# Fitting an antibody Fv to a Rhodomicrobium anti-anti-sigma factor

An aspartate in a loop of the target lies where the starting antibody's CDR-H1 and CDR-H3 converge. The target is the anti-anti-sigma factor (antagonist of RsbW) from Rhodomicrobium. Every structure and outcome here is computed, and no binding has been measured.

Target: MTSTDAKTLELPGTLDIRTVPELKESLVAMLAVSPDLRVIGSDVAIATTPGLQLLMSAACSAEKQGGSLVLVDPSQTLQAAFTDIGCSSLITDWSKADG

Starting Fv: VH: QVQLQESGAELVRPGASVKLSCKASGYTFTRSALNWVKQRPGQGLEWIGNIIPGDGYTNYNQKFKDKATLTVDKSSNTAYIQLSSPTSEDSAVYYCTRRYDGVDYWGQGTTLTVSA VL: DIQLTQSPALMSASPGEKVTMTCSASSSVYEMYWYQQKPRSSPKPWIYLTSNLASGVPARFSGSGSGTSYSLTISSMEAEDAATYYCQQNTYRPYTFGGGTKLELK

Modelled complex:
Amino acid sequence: MTSTDAKTLELPGTLDIRTVPELKESLVAMLAVSPDLRVIGSDVAIATTPGLQLLMSAACSAEKQGGSLVLVDPSQTLQAAFTDIGCSSLITDWSKADG
Amino acid sequence: QVQLQESGAELVRPGASVKLSCKASGYTFTRSALNWVKQRPGQGLEWIGNIIPGDGYTNYNQKFKDKATLTVDKSSNTAYIQLSSPTSEDSAVYYCTRRYDGVDYWGQGTTLTVSA
Amino acid sequence: DIQLTQSPALMSASPGEKVTMTCSASSSVYEMYWYQQKPRSSPKPWIYLTSNLASGVPARFSGSGSGTSYSLTISSMEAEDAATYYCQQNTYRPYTFGGGTKLELK
Repeated sequence: MTSTDAKTLELPGTLDIRTVPELKESLVAMLAVSPDLRVIGSDVAIATTPGLQLLMSAACSAEKQGGSLVLVDPSQTLQAAFTDIGCSSLITDWSKADG
Repeated sequence: QVQLQESGAELVRPGASVKLSCKASGYTFTRSALNWVKQRPGQGLEWIGNIIPGDGYTNYNQKFKDKATLTVDKSSNTAYIQLSSPTSEDSAVYYCTRRYDGVDYWGQGTTLTVSA
Repeated sequence: DIQLTQSPALMSASPGEKVTMTCSASSSVYEMYWYQQKPRSSPKPWIYLTSNLASGVPARFSGSGSGTSYSLTISSMEAEDAATYYCQQNTYRPYTFGGGTKLELK
């Protein structure tokens, strides 16, 4: 049995309505194993509202289980997308848990 | 600017373990995955795996799980790939790569030759 | 593993000709990436996220596709376009590359 990424998810280059359903399934499966999520955001070059909502929902779900979401190395595109919806503080909050 | 500077060409005998390096600059080394890619002469490209330097978390292509070990030295911003028990099939160019914001960054590659 | 099959493996084109090469995935992926490689050089990022040109890539190049079928097109062949082109997916691990299309100047 090989190692699993149960705690770490690398986001695809496109974070939108096409990719959200499978990413949601991955995040749900990860939360079933651990309340702590690590998400790598460096490859994101297209990000739209459904993808941003997925990350916010995942962070909320992790907190309800007593854990947290850590967003590692968010791309400039991902940061700008959150800023555009007035939520740049979420990027800051999620990055502070990095360690 | 992002730079990935790989070590120089290596010539080794079969079975003599070898460690290739990739020194990163121009970005936050500890927070970004660094990938390794193999290219044998006249053949295509194969993804070996990646490592997240901050905590050492690795993902391997199953094909390379027993061949390659990925490590980092955070103090020198350097990633390593160690190849166990090299054979002639390990003779290849090895690249380190990073993708950020849709943009790929590639090292120049290190040529490894395993002599019989 | 997602197998990427590039067609044709080898092709030639004269200056000014339109060139189209394909990359077929064994199952659906979200996007495709393309690389250009010339002898004794590392692969160069060429097209990312299916249709976006990497920095410095001439406007005569384009990419398209979805699902299992993707293509790279050169609207008018130039001598400097002679190279090997690789497609890559990173939707599913292990990330995989196609076998390449070698494009020669006729």

That aspartate is Asp73. Antibody residues always carry VH or VL, and residues without a prefix belong to the target. Numbering is sequential along each chain. Each round edits the best design so far, called the reference.

## Round 1: VH p.Arg31Ser and VH p.Asp101Asn

VH Arg31 rests against Val72 and Asp73, while VH Asp101 hydrogen-bonds to Ser42 and Thr77. What happens when both charges go?

Result: Predicted binding is stronger, and both edits enter the reference. VH Asn101 keeps those bonds, while VH Ser31 only grazes the target. A neutral amide may sit better near acidic Asp43 and Asp73, though either edit could be responsible.

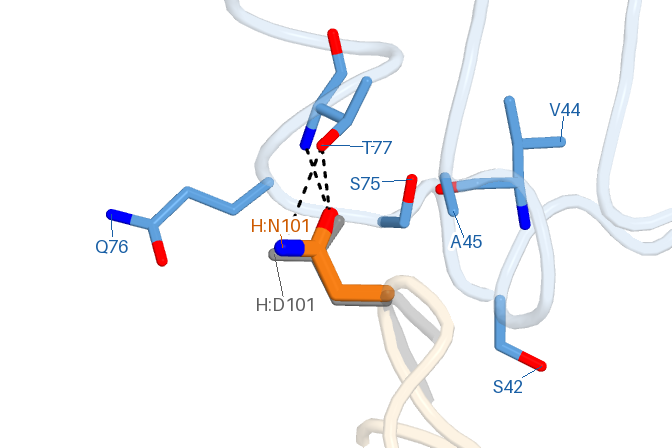
VH p.Asp101Asn near Ser42, Ser75 and Thr77, with the old side chain gray, the new one orange and target residues blue. Here and below, any dashes link polar atoms that lie close in one sampled model; the discussion ignores those that don't recur across predictions.

## Round 2: VH p.Arg99Lys and VL p.Leu49Ile

VH Arg99 in CDR-H3 lies against Asp43, and VL Leu49 in CDR-L2 against Gly13 and Ile46. Do close chemical relatives behave differently?

Result: Predicted binding is essentially unchanged, so the reference stays. VH Lys99 still meets Asp43, and VL Ile49 meets Gly13. Conserving charge and hydrophobicity probably preserves the fit.

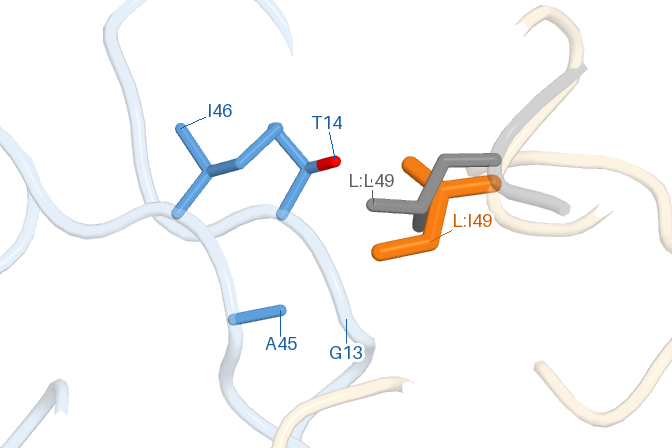
VL p.Leu49Ile beside Gly13, Ala45 and Ile46.

## Round 3: VH p.Tyr57Glu and VL p.Glu31Tyr

VH Tyr57 hydrogen-bonds to Thr8 and leans on Arg38; VL Glu31 bonds to the Gly13 backbone. Can ring and acid trade places?

Result: The variant greatly underperforms in silico and is dropped. Its placement is too uncertain to reveal contacts, so the loss of those hydrogen bonds is only a possible cause.

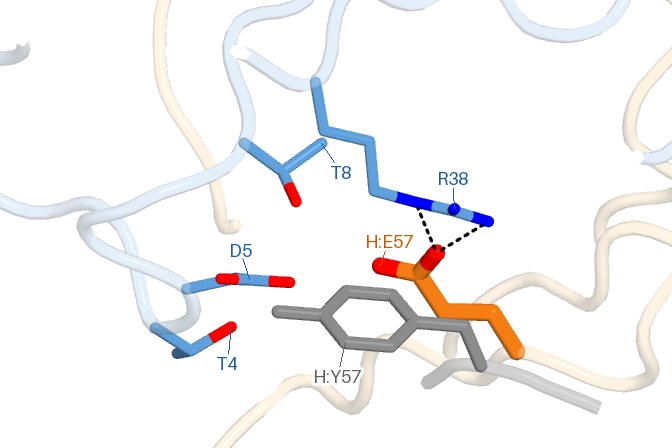
VH p.Tyr57Glu with Asp5, Thr8 and Arg38.

## Round 4: VH p.Asn101Ile and VL p.Tyr30Asn

VH Asn101 bonds to Ser42 and Thr77, and VL Tyr30 covers Pro12, Thr19 and Glu22. What if the first turns nonpolar and the second shrinks?

Result: Predicted binding is much weaker, and no reliable arrangement emerges. Isoleucine cannot make side-chain hydrogen bonds and asparagine covers less surface than tyrosine; either could matter.

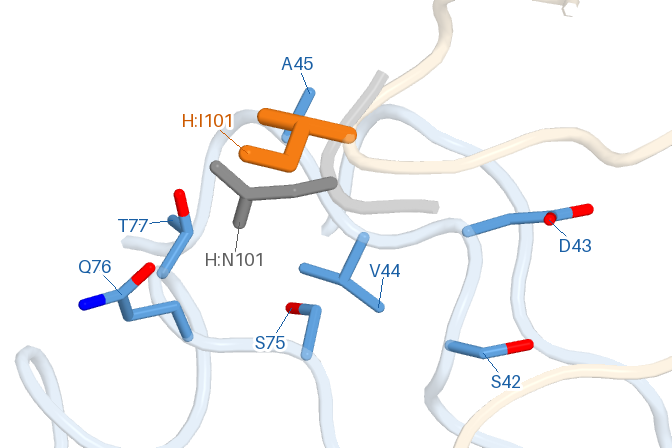
VH p.Asn101Ile, overlaid on the reference pose, near Ser42, Ser75 and Thr77.

## Round 5: VH p.Tyr57Asn and VH p.Arg99Ile

VH Tyr57 touches Thr8 and Arg38, and VH Arg99 touches Asp43. How do a small amide and a branched hydrocarbon compare?

Result: This pair underperforms by a wide margin in silico. The complex is too poorly defined to show why, although losing a ring against Arg38 or a positive charge beside Asp43 is plausibly costly.

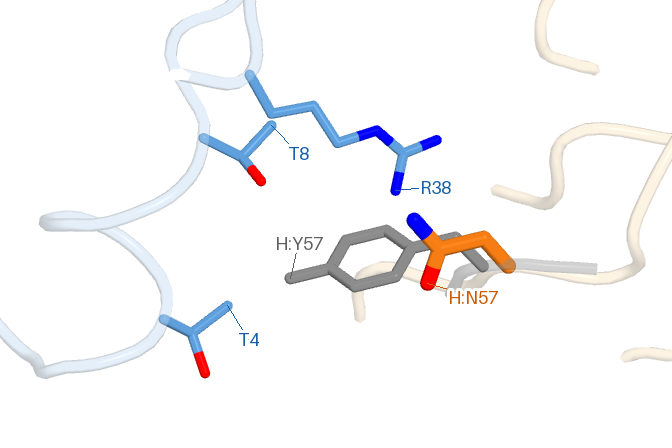
VH p.Tyr57Asn, overlaid on the reference pose, near Thr8 and Arg38.

## Round 6: VH p.Ala33Val and VL p.Leu49Ile

VH Ala33 in CDR-H1 just reaches Ser42 and Asp73, and VL Leu49 contacts Gly13 and Ile46. What do beta-branched side chains do here?

Result: The variant outperforms the reference in silico and replaces it. VH Val33 meets Ile40 and bonds through its backbone to Asp73, VL Ile49 meets Gly13 and Ala45, and VH Arg98 gains a salt bridge to Asp73. Closer nonpolar packing may help, but the valine is never tested alone.

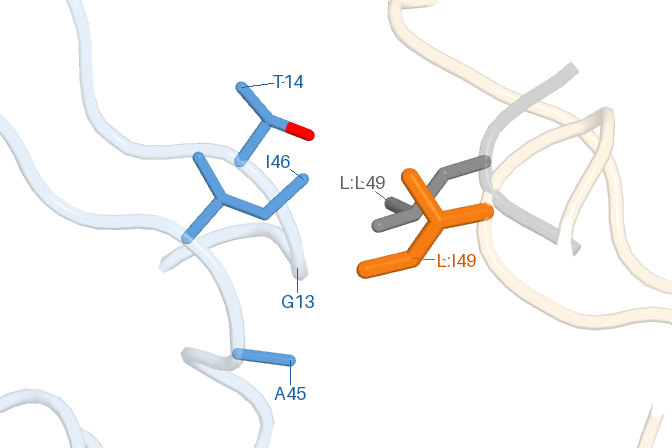
VL p.Leu49Ile among Gly13, Thr14, Ala45 and Ile46.

## Round 7: VL p.Tyr30Gly and VL p.Thr91Leu

VL Tyr30 in CDR-L1 lies over Pro12, Thr19 and Glu22, whereas VL Thr91 in CDR-L3 has no lasting contact. What follows from shifting bulk between the loops?

Result: Predicted binding is much stronger, and both edits are carried forward. VL Leu91 takes over the tyrosine's patch and also packs against Leu23, while VL Gly30 hardly touches the target. VH Gly102 gains a backbone bond to Asp43. Leucine probably suits the nonpolar Pro12 and Leu23, and glycine may make room for it.

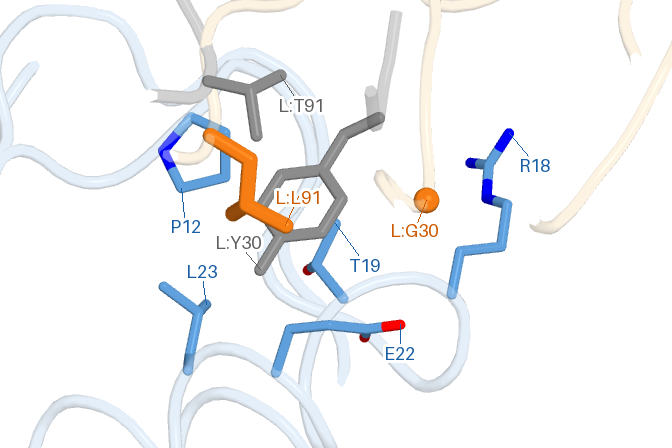
VL p.Tyr30Gly and VL p.Thr91Leu by Pro12, Thr19, Glu22 and Leu23.

## Round 8: VL p.Ile49Tyr and VL p.Arg93Phe

VL Ile49 now touches Gly13, Thr14 and Ile46. VL Arg93 in CDR-L3 forms a salt bridge with Glu10 and hydrogen-bonds to Asp5 and Thr8. How do aromatic rings fare?

Result: Predicted binding is far weaker. VL Tyr49 adds bonds to Asp43, but VL Phe93 merely rests on Thr8, and VH Asn50 and VH Asn59 also release Glu10. The damage around Glu10 may outweigh the new bonds.

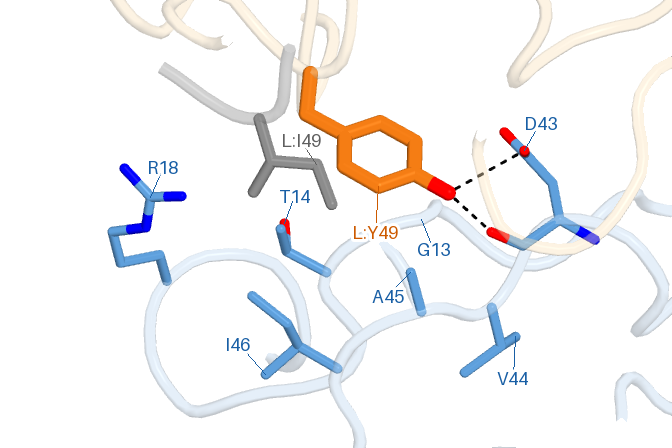
VL p.Ile49Tyr near Gly13, Thr14, Asp43 and Ala45.

## Round 9: VL p.Tyr33Trp and VL p.Arg93Glu

VL Tyr33 bonds to the Gly13 backbone, and VL Arg93 pairs with Glu10. What do a larger ring and a reversed charge bring?

Result: The design underperforms in silico. VL Trp33 only brushes Gly13, and VL Glu93 puts a negative charge beside Glu10. Repulsion and lost bonds probably both contribute.

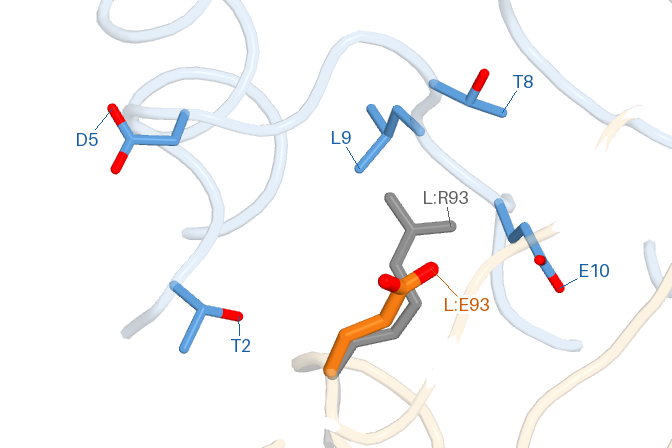
VL p.Arg93Glu with Asp5, Thr8 and Glu10.

## Round 10: VH p.Arg99Lys and VH p.Gly102Leu

Both residues hold Asp43, VH Arg99 by a salt bridge and VH Gly102 backbone to backbone. How does CDR-H3 respond to a shorter cation and an added side chain?

Result: Much weaker binding is predicted. VH Lys99 touches Asp43 without the bridge, and VH Leu102 meets Ala45 but lacks the backbone bond. Since lysine seems tolerated in round 2, suspicion falls on the leucine.

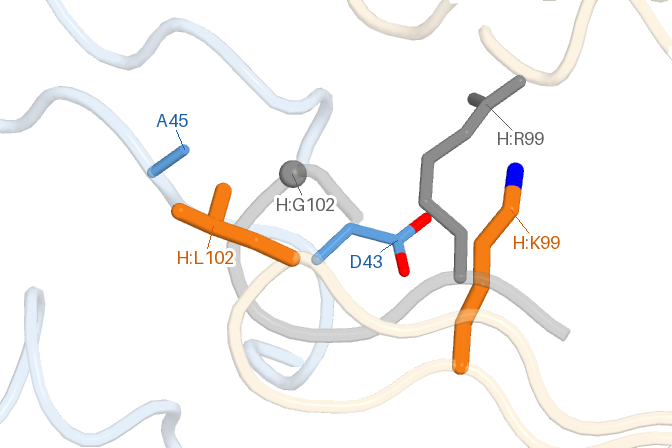
VH p.Arg99Lys and VH p.Gly102Leu beside Asp43 and Ala45.

## Round 11: VH p.Ser31Ala and VL p.Arg93Leu

VH Ser31 skims Ser42 and Asp73, while VL Arg93 engages Asp5, Thr8 and Glu10. What if both become nonpolar?

Result: Predicted binding weakens. VH Ala31 is as marginal as the serine, and VL Leu93 finds no stable partner, making the missing arginine the likelier cause.

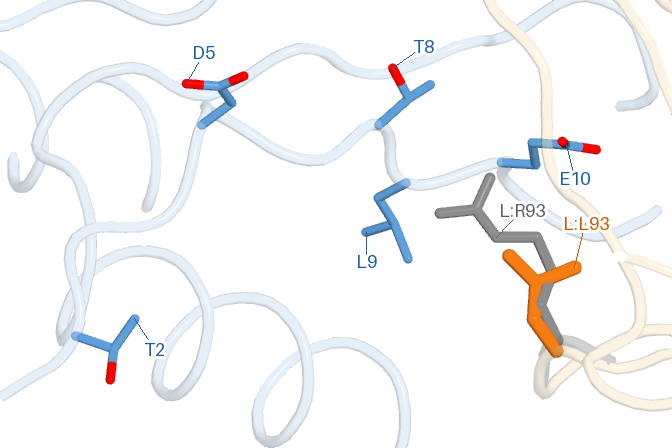
VL p.Arg93Leu near Asp5, Thr8 and Glu10.

## Round 12: VH p.Tyr100His and VL p.Gly30Tyr

VH Tyr100 lies against Ser42 and Ser75 and bonds to the Gln76 backbone; VL Gly30 grazes Arg18 and Thr19. What comes of shrinking one ring and restoring another?

Result: In silico, the variant underperforms severely. VH His100 bonds to Asp73 and Gln76, and VL Tyr30 to Arg18 and Glu22, but VH Gly102 loses its bond to Asp43 and VH Asn59 its bond to Glu10. The restored tyrosine may compete with VL Leu91 and shift the fit.

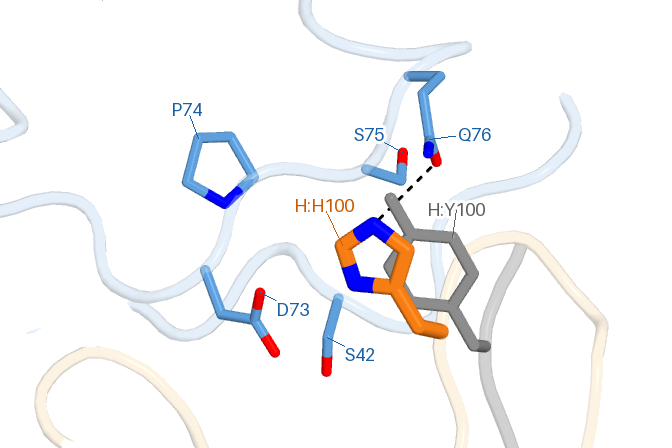
VH p.Tyr100His among Ser42, Asp73, Ser75 and Gln76.

## Round 13: VH p.Gly102Leu and VL p.Tyr33Ile

VH Gly102 and VL Tyr33 bond to the target backbone at Asp43 and Gly13, respectively. Can aliphatic side chains serve instead?

Result: Predicted binding weakens sharply. Both bonds disappear, with VH Leu102 against Ala45 and VL Ile33 making no steady contact. The new packing apparently does not repay the loss.

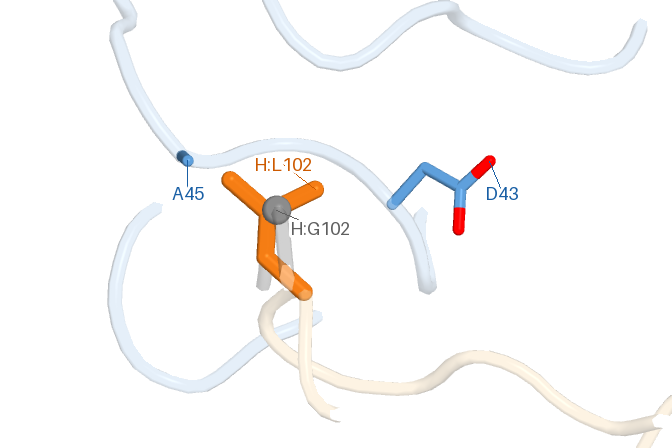
VH p.Gly102Leu with Asp43 and Ala45.

## Round 14: VL p.Ser28Lys and VL p.Tyr92Thr

VL Ser28 hydrogen-bonds to Glu22, on a target helix, and VL Tyr92 leans on it. Does offering this acid a lysine while removing the ring matter?

Result: The variant is about level in silico and is not kept. VL Lys28 touches Glu22 without a salt bridge, and VL Thr92 loses contact. These Glu22 contacts may contribute little.

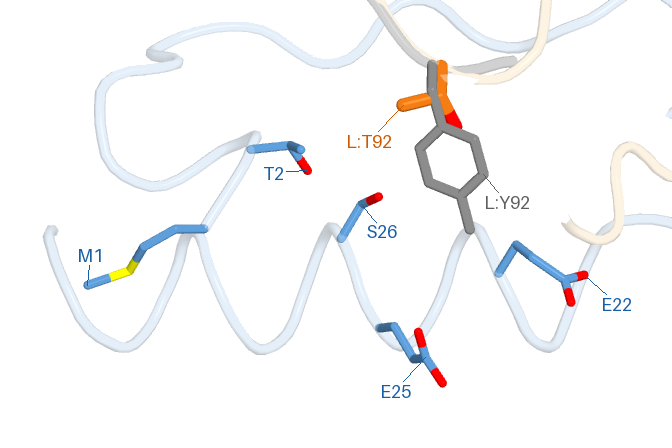
VL p.Tyr92Thr near Glu22, Glu25 and Ser26.

## Round 15: VH p.Arg99Lys and VL p.Arg93Leu

VH Arg99 bridges to Asp43, and VL Arg93 to Glu10. What if only the first position stays positive?

Result: The pair underperforms in silico. Neither bridge survives: VH Lys99 rests on Asp43, and VL Leu93 scarcely reaches Thr8. The resemblance to round 11 suggests that the shared leucine edit is costly.

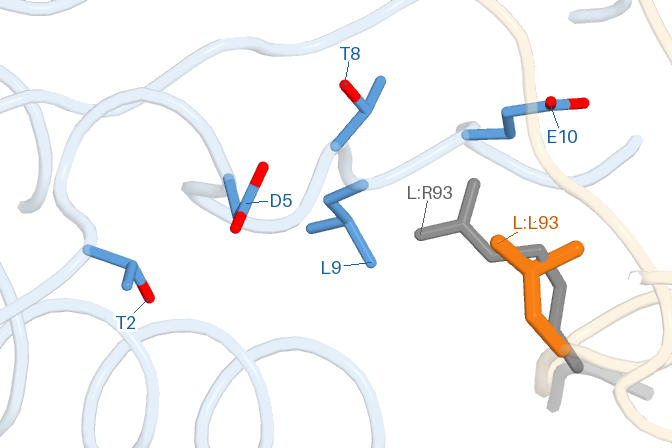
VL p.Arg93Leu beside Thr8, Leu9 and Glu10.

## Round 16: VH p.Ile52Asp and VL p.Tyr95Asn

VH Ile52 in CDR-H2 sits on Ile40, and VL Tyr95 bonds to Glu10. How do small polar replacements perform?

Result: Predicted binding is about the same, and the reference stands. VH Asp52 bridges to Arg38 but approaches the like-charged Asp73. VL Asn95 loses Glu10, which VH Tyr57 picks up. Gains and losses seem to cancel.

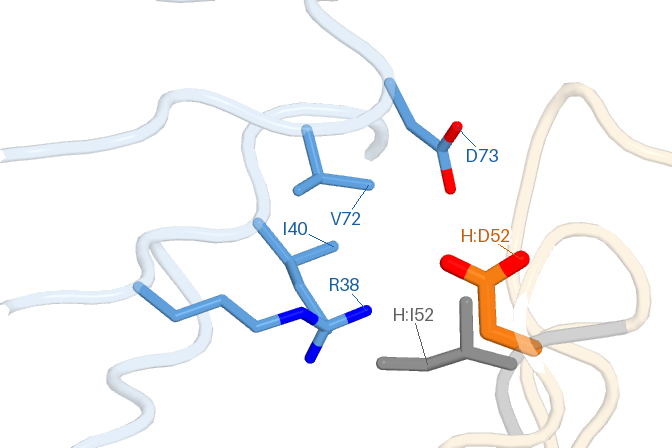
VH p.Ile52Asp with Arg38, Ile40 and Asp73.

## Round 17: VH p.Ser31Asn and VH p.Gly102Tyr

VH Ser31 lightly touches Ser42 and Asp73, and VH Gly102 bonds to Asp43. What does extra reach do at each?

Result: Predicted binding is far weaker. VH Asn31 bonds to the Asp73 backbone, but VH Tyr102 trades the Asp43 bond for contact with Ala45. As with leucine, bulk may hold the backbones apart.

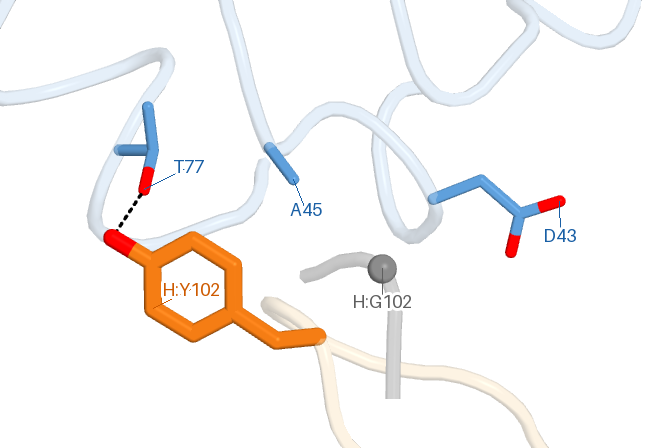
VH p.Gly102Tyr near Asp43, Ala45 and Thr77.

## Round 18: VH p.Asn50His and VH p.Gly102Lys

VH Asn50 bonds to Glu10, and VH Gly102 to the Asp43 backbone. Do these acids prefer more basic neighbours?

Result: The variant underperforms heavily in silico, with no dependable placement to explain why. The outcome is consistent with the other replacements of VH Gly102, though histidine may contribute.

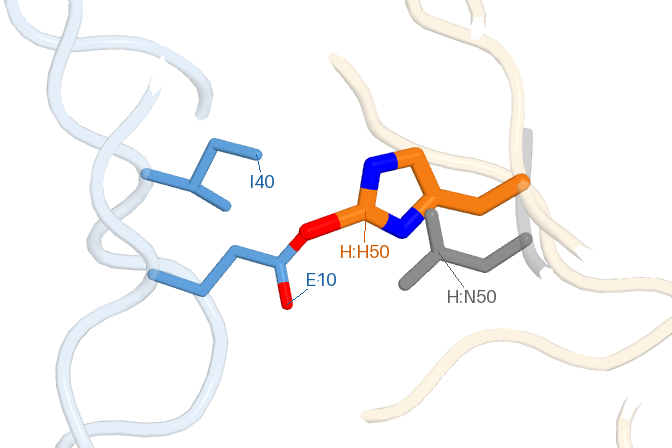
VH p.Asn50His with Glu10 and Ile40.

## What does this target want from a binder?

The best design comes from round 7, with much stronger predicted binding than the start. It carries p.Arg31Ser, p.Ala33Val and p.Asp101Asn in VH, and p.Tyr30Gly, p.Leu49Ile and p.Thr91Leu in VL.

Final Fv: VH: QVQLQESGAELVRPGASVKLSCKASGYTFTSSVLNWVKQRPGQGLEWIGNIIPGDGYTNYNQKFKDKATLTVDKSSNTAYIQLSSPTSEDSAVYYCTRRYNGVDYWGQGTTLTVSA VL: DIQLTQSPALMSASPGEKVTMTCSASSSVGEMYWYQQKPRSSPKPWIYITSNLASGVPARFSGSGSGTSYSLTISSMEAEDAATYYCQQNLYRPYTFGGGTKLELK

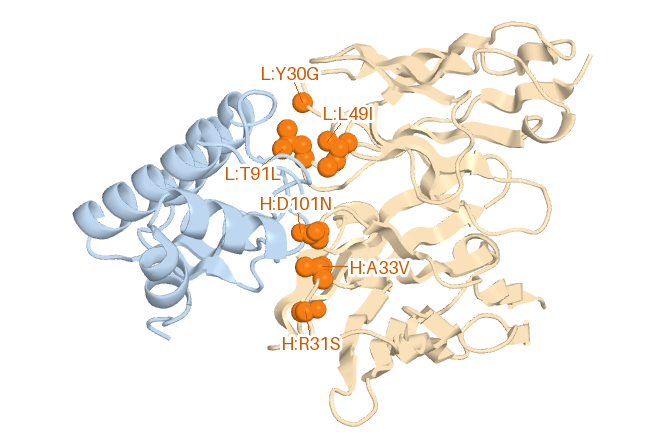
The final complex, with the target pale blue, the Fv pale orange and side chains that differ from the start as orange spheres.

Because the edits come in pairs, preferences at single positions remain inferences. Around Glu10, the predictions favor positive charge and hydrogen-bond donors: VL Arg93, supported by VH Asn50 and VH Asn59. At Pro12 and Leu23, they favor hydrophobic VL Leu91 together with tiny VL Gly30. Near Gly13, they favor aliphatic VL Ile49 alongside VL Glu31 and VL Tyr33, which bond to the target backbone.

In CDR-H3, the favored pattern is a cation at VH 99 beside Asp43, tyrosine at VH 100 against Ser75, a neutral amide at VH 101 facing Thr77, and glycine at VH 102, where the backbones meet. Contacts from VL 28, VL 92, VL 95 and VH 52 look more negotiable.

The predictions argue against bulk at VH 102, nonpolar or acidic residues at VL 93 and, less clearly, removing the ring at VH 57. They also disfavor new contacts that come at the expense of the bonds to Glu10 and the Asp43 backbone.